# Minibinder mutations against inorganic diphosphatase

The target is inorganic diphosphatase.

Target sequence: MKNSIPNYQHFLGQQLTVKVDRPLGSRHPEYHYQYPVNYGFIPNTQAEDREEIDAYILGVNEPISEFTGQCIAIIFRHDDCENKLIIAPEKSSFSDEDISIAVHFQEQYFQTEVVRGS

Starting binder sequence: NSRVIAIVRPIVEALQERLKRLVEERVAGGEPRLDAMVKVGSQIRRETNKAVPEALGKVVSPEELERYPAKFSQAYRLAGRGALPLFIRLVNQ

Here is the predicted structure of the unmutated complex.
Amino acid sequence: MKNSIPNYQHFLGQQLTVKVDRPLGSRHPEYHYQYPVNYGFIPNTQAEDREEIDAYILGVNEPISEFTGQCIAIIFRHDDCENKLIIAPEKSSFSDEDISIAVHFQEQYFQTEVVRGS
Amino acid sequence: NSRVIAIVRPIVEALQERLKRLVEERVAGGEPRLDAMVKVGSQIRRETNKAVPEALGKVVSPEELERYPAKFSQAYRLAGRGALPLFIRLVNQ
Repeated sequence: MKNSIPNYQHFLGQQLTVKVDRPLGSRHPEYHYQYPVNYGFIPNTQAEDREEIDAYILGVNEPISEFTGQCIAIIFRHDDCENKLIIAPEKSSFSDEDISIAVHFQEQYFQTEVVRGS
Repeated sequence: NSRVIAIVRPIVEALQERLKRLVEERVAGGEPRLDAMVKVGSQIRRETNKAVPEALGKVVSPEELERYPAKFSQAYRLAGRGALPLFIRLVNQ
């Protein structure tokens, strides 16, 4: 299955709402690793495979159910067909290294790259 | 709807057996089990979410095809391998 790349870059800079279904502190139901950040999906987005796009929320240090923020980066998975978005509060500042560290708990199993706007 | 469940169940069950086989192949080749499970799990989830709408499209209306695959995808996100029982509960509400 090939990665569908063209639709992700337009999210950079947009305000997006994430519905959280893996709150900070929760565990993955199959692999049991903990989520050190809130994680979920962007409602009403579809890649060509009809799945809603997954997103990490940075800069929120408590479990939440929903968040609206700015898309500041894409996590591109070279060895998977899905990419992930990074959503953060407006006026936040996160380096590529900050982002990589924050998502390593789950992204460590994939070959990934942080993609920013130009 | 028992008709929708009857279509989805064998697809999910076959793909879960495929998941098990692919994980064991990677582990036999030397890959750590957790790594294999996460990567194969990602692959099988996407295959399932492609196969379910394809099968349902043969027997349900286009409006139903928009609804049922979304409910299954939601169940898979929440429960992983436990998605089928959760999907059944969601459909029967």

All structures and changes in binding described here are computed predictions, not measurements.

## Design 1: L78E

Problem: What happens when Leu78, on the binder's helix 3, becomes glutamate?

Solution: Predicted affinity falls sharply. Leu78 only brushes the target's Arg22 and Pro29, yet the mutant has no reliable bound structure. The new carboxylate may be repelled by nearby target Asp21.

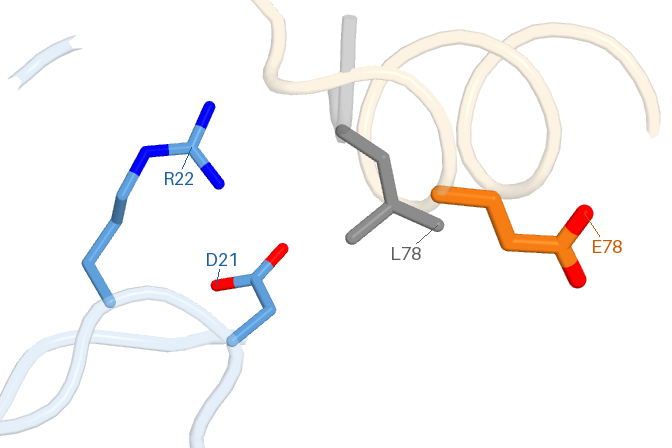
L78E with target Asp21 and Arg22, showing the old side chain in gray, the new one in orange and target residues in blue. Only one of the repeated predictions is pictured each time, with dashes for its possible hydrogen bonds; only those that persist from model to model count as bonds in the text.

## Design 2: R45Y

Problem: How does tyrosine fare in place of Arg45 on binder helix 2?

Solution: R45Y is expected to hurt badly. Arg45 forms a salt bridge with target Glu51, despite lying near the target's positive Lys84. Neutral tyrosine cannot pair charges, which may explain why the binder's placement becomes uncertain.

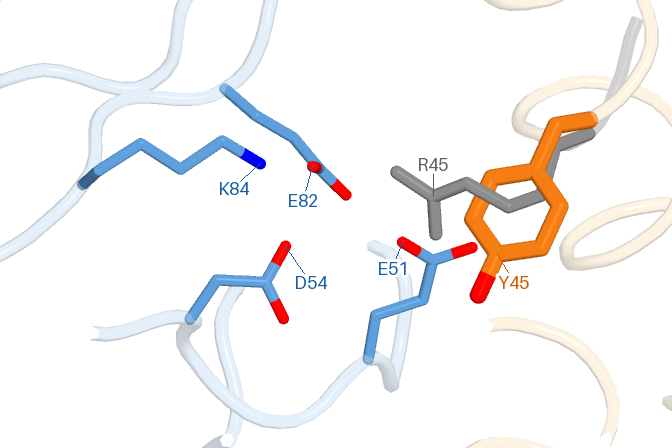
R45Y overlaid on the parent's pose, with target Glu51, Asp54, Glu82 and Lys84.

## Design 3: L34G and L78P

Problem: What follows from combining glycine at binder position 34, on helix 2, with proline at 78, on helix 3?

Solution: Predicted affinity falls steeply, and no convincing complex emerges. Glycine removes the side chain that rests against target Tyr31 and Tyr109. Proline replaces a leucine grazing target Arg22 and Pro29. Both residues can destabilize helices, so either mutation could be responsible.

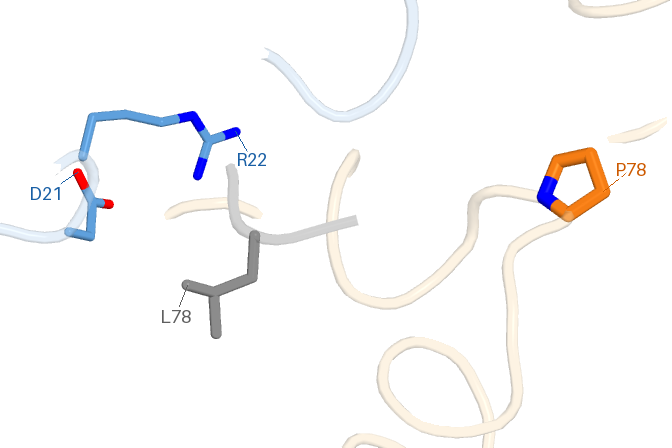
L78P overlaid on the parent's pose, with target Asp21 and Arg22.

## Design 4: R77L

Problem: What does leucine do in place of Arg77 on binder helix 3?

Solution: It causes a large fall in predicted affinity. On the target, Arg77 forms salt bridges with Asp21 and Asp54, lies against Phe41 and hydrogen-bonds to the Gly40 backbone, while its own backbone bonds to Arg22. Leucine offers only a hydrophobic side chain, probably a poor match for this acidic site, and the mutant cannot be placed reliably.

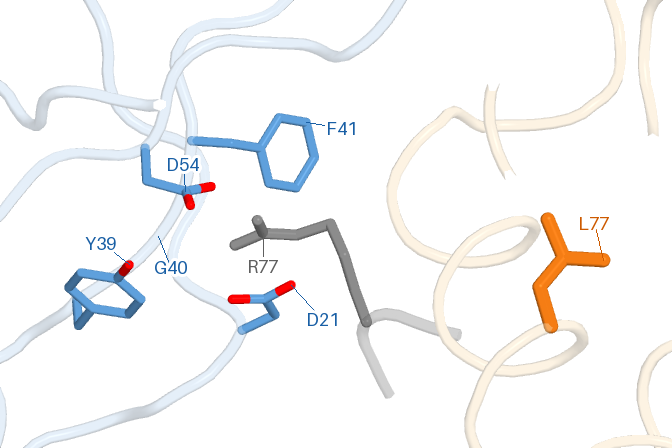
R77L overlaid on the parent's pose, with target Asp21, Tyr39, Gly40, Phe41 and Asp54.

## Design 5: P53D

Problem: How does the binder respond when Pro53, on helix 2, becomes aspartate?

Solution: The mutation is expected to hurt severely. Pro53 makes only glancing contact with target Arg50, so lost contact hardly explains the poorly defined complex. Repulsion from the target's nearby Asp49 and Glu51 is plausible.

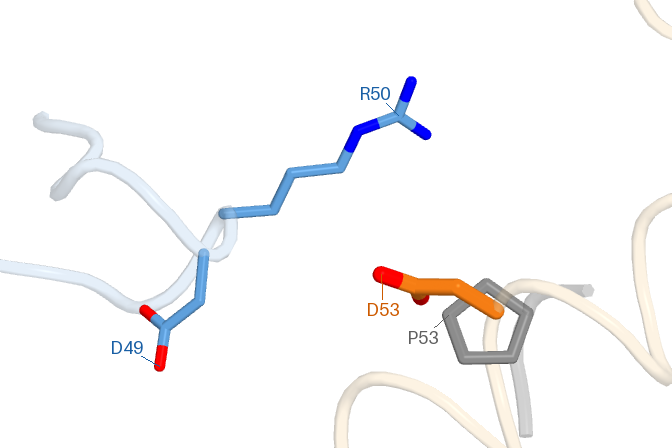
P53D with target Asp49 and Arg50.

## Design 6: L19K and R81S

Problem: What comes of pairing L19K, on binder helix 1, with R81S, in a binder loop?

Solution: Predicted affinity rises, and both mutations enter the parent sequence. Leu19 has no lasting target contact, whereas Lys19 forms a salt bridge with target Glu30. Ser81 gives up arginine's salt bridge and packing with that glutamate, keeps the backbone hydrogen bond and adds one from its side chain. The arrangement may suit Glu30 better, but neither mutation is tested alone.

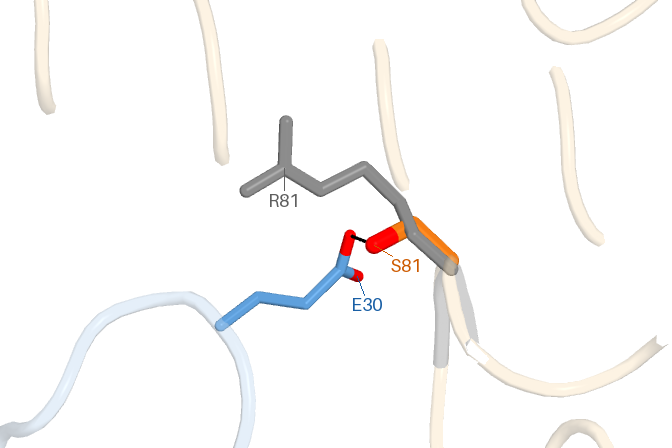
R81S with target Glu30.

## Design 7: L34V

Problem: What is the effect of valine in place of binder Leu34?

Solution: Predicted affinity falls. Leu34 nestles against target Tyr31 and Tyr109, while valine leaves the binding geometry uncertain. Being shorter and branched near the backbone, valine may reach those rings less well and suit the helix less.

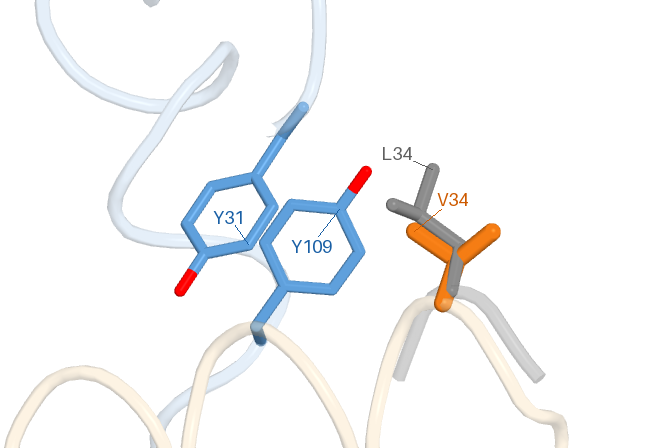
L34V with target Tyr31 and Tyr109.

## Design 8: L34F

Problem: How does phenylalanine fare at the same binder position?

Solution: L34F is expected to hurt greatly, and it yields no dependable complex. Its rigid ring may crowd target Tyr31 and Tyr109 where leucine fits. Together with valine, this suggests that shape matters here as well as hydrophobicity.

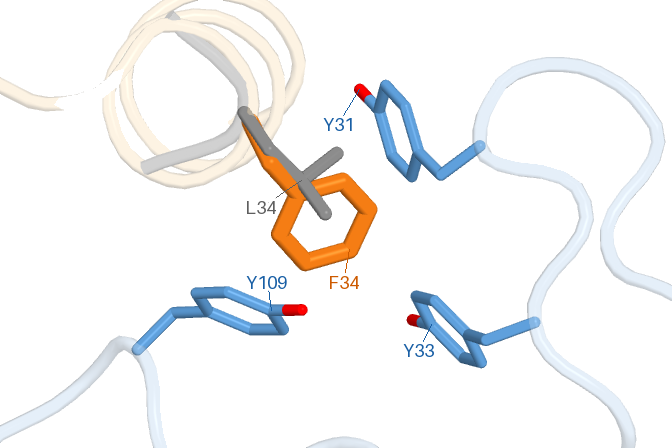
L34F overlaid on the parent's pose, with target Tyr31, Tyr33 and Tyr109.

## Design 9: N49L

Problem: What happens when Asn49, on binder helix 2, becomes leucine?

Solution: Predicted affinity falls sharply. Asn49 sits against target Glu51 and hydrogen-bonds to it, whereas the mutant has no clear docking position. Leucine is similar in size but would put a nonpolar surface beside the carboxylate, a likely penalty.

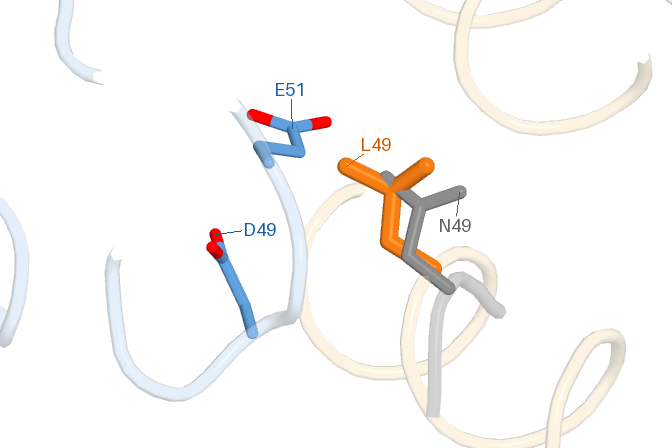
N49L overlaid on the parent's pose, with target Asp49 and Glu51.

## Design 10: P69R

Problem: What does arginine do in place of Pro69 on binder helix 3?

Solution: Predicted affinity rises sharply, and P69R joins the parent sequence. Pro69 makes no consistent target contact, but Arg69 reaches Glu52, in an acidic target loop, and forms a salt bridge. That pairing probably drives the gain, although removing proline may also steady the helix.

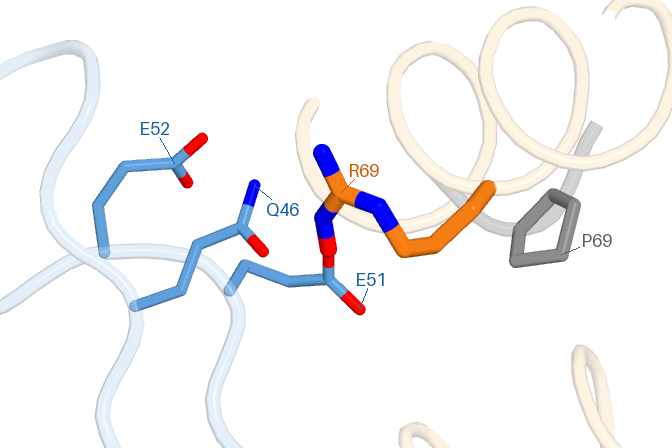
P69R with target Gln46, Glu51 and Glu52.

## Design 11: G41L and N49H

Problem: How do G41L and N49H fare together on binder helix 2?

Solution: The pair is expected to hurt badly. In the parent sequence, Gly41 skims target Tyr31, and Asn49 now only grazes target Glu51. Leu41 presses against target Glu30 and Tyr31, while His49 lies against Glu51 and hydrogen-bonds to it. These added contacts do not explain the loss, though extra bulk at either position might strain the fit.

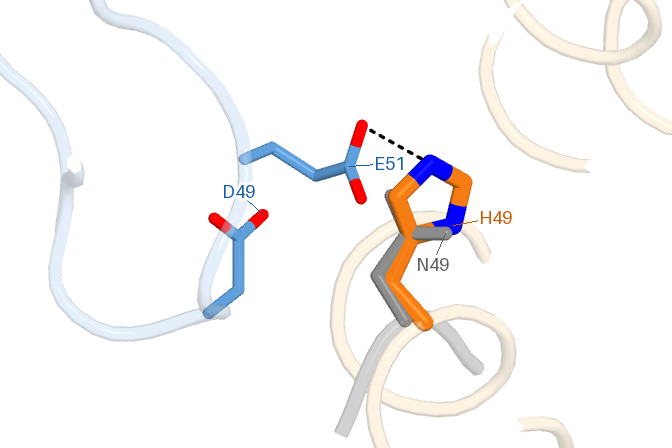
N49H with target Asp49 and Glu51.

## Design 12: R77M

Problem: What follows when methionine replaces binder Arg77?

Solution: Predicted affinity falls steeply, with no trustworthy bound arrangement. Methionine is long and flexible enough that it might still meet target Phe41, but it cannot reproduce arginine's salt bridges to target Asp21 and Asp54. As with leucine, the missing charge is the likely cause.

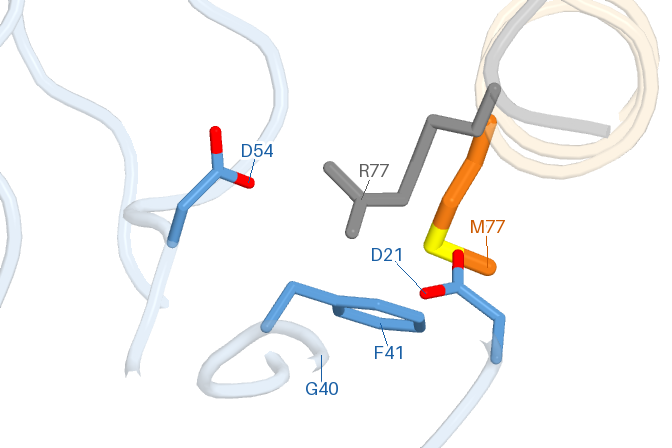
R77M overlaid on the parent's pose, with target Asp21, Gly40, Phe41 and Asp54.

## Design 13: M37Y and R45S

Problem: What is the combined effect of M37Y and R45S on binder helix 2?

Solution: Together they are expected to hurt. Tyr37 retains methionine's packing and backbone hydrogen bond with target Tyr31. Arg45, which in this parent pairs with target Asp54 and Glu82, gives way to a serine with no stable partner. Losing those salt bridges may outweigh a new hydrogen bond from binder Ser73 to target Glu52, though a cost from Tyr37 cannot be excluded.

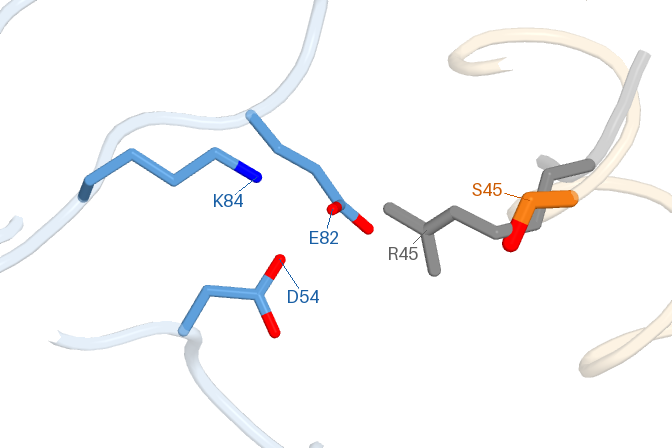
R45S with target Asp54, Glu82 and Lys84.

## Design 14: K39N

Problem: How does asparagine fare in place of Lys39 on binder helix 2?

Solution: Predicted affinity falls a long way, and the binder's position becomes unclear. Lys39 forms a salt bridge with target Asp79 and leans on target Phe110. Asparagine, short and neutral, probably serves neither role.

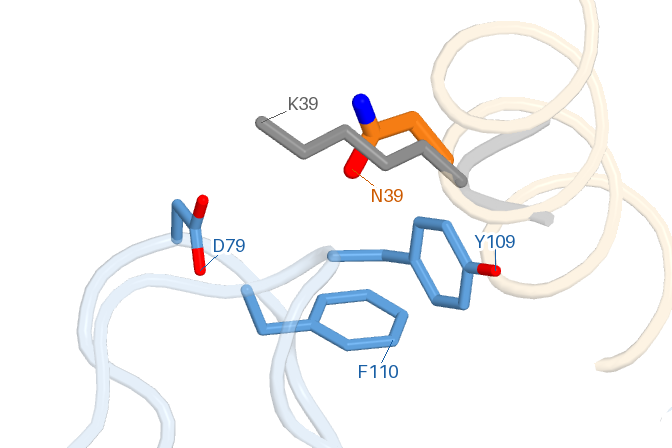
K39N overlaid on the parent's pose, with target Asp79, Tyr109 and Phe110.

## Design 15: P53R

Problem: What happens when binder Pro53 becomes arginine?

Solution: P53R is expected to help and is carried into the parent sequence. Where proline has no persistent contact, Arg53 forms a salt bridge with target Glu51. Positive charge plausibly suits this acidic loop, and the helix may benefit from losing proline. Elsewhere, binder Ser73 gains a hydrogen bond to target Glu52, while binder Lys39 loses its bridge to target Asp79, suggesting that this bridge is dispensable.

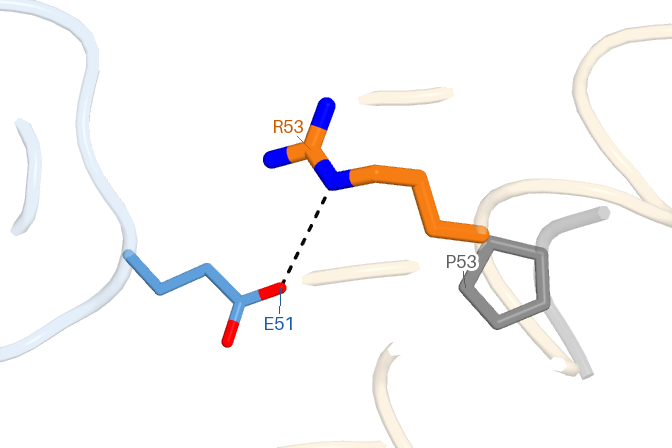
P53R with target Glu51.

## Design 16: K19R

Problem: What does exchanging Lys19 for arginine do on binder helix 1?

Solution: Predicted affinity is essentially unchanged, and the parent sequence keeps lysine. The salt bridge to target Glu30 disappears, and Arg19 finds no regular partner. That bridge may therefore contribute little.

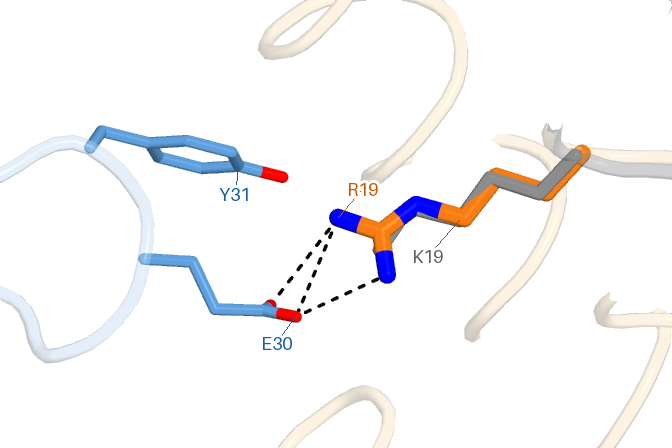
K19R with target Glu30 and Tyr31.

## Design 17: R69E

Problem: How does glutamate fare in place of binder Arg69?

Solution: Predicted affinity falls sharply. The salt bridge to target Glu52 is lost, and Glu69 makes no sustained contact. Binder Arg53 also loses its bridge to target Glu51, and binder Glu66 its hydrogen bond to target Asn44. Repulsion may push this part of the binder away from the acidic loop.

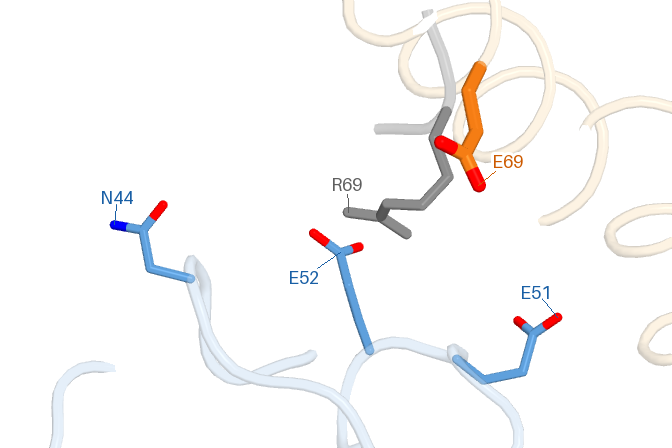
R69E with target Asn44, Glu51 and Glu52.

## Design 18: R53Y

Problem: What is the effect of tyrosine in place of binder Arg53?

Solution: Predicted affinity stays about level, so the parent sequence retains arginine. Tyr53 trades the salt bridge with target Glu51 for packing and a hydrogen bond with target Arg50. Binder Asn49 and Arg69 take up contacts with Glu51, while binder Glu66 and Ser73 lose their hydrogen bonds to target Asn44 and Glu52. The gains and losses appear to balance.

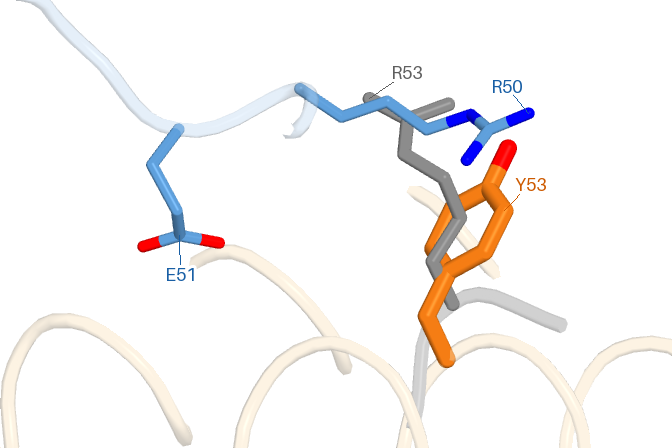
R53Y with target Arg50 and Glu51.

## What this target wants from a binder

Design 15 is the best overall, carrying L19K, P53R, P69R and R81S, with predicted affinity far above that of the start.

Final binder sequence: NSRVIAIVRPIVEALQERKKRLVEERVAGGEPRLDAMVKVGSQIRRETNKAVREALGKVVSPEELERYRAKFSQAYRLAGSGALPLFIRLVNQ

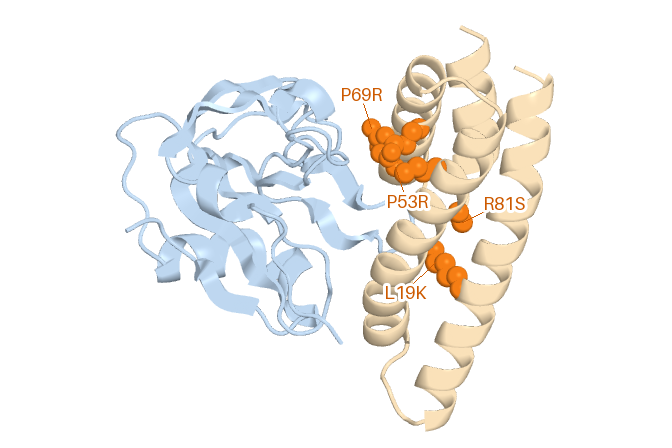
The whole final complex, with the target in pale blue, the binder in pale orange and side chains that differ from the start as orange spheres.

The predictions favor long, positive side chains facing the target's acidic residues: binder Arg77 at target Asp21 and Asp54, Arg45 at target Asp54 and Glu82, and Arg69 at target Glu52. Binder position 53 does about equally well with arginine or tyrosine.

They also favor a close fit between binder helix 2 and the target's aromatic Tyr31, Tyr109 and Phe110. Binder Leu34, Met37, Val38 and Lys39 cover this patch, with leucine preferred at 34 and lysine at 39. Binder Lys19 and Ser81 are favored as a pair at target Glu30, though position 19 also accepts arginine.

The predictions argue against acidic residues at binder positions 53, 69 and 78, uncharged replacements at 39, 45 and 77, smaller or bulkier side chains at 34, and leucine at 49, as well as enlarging 41 and 49 together.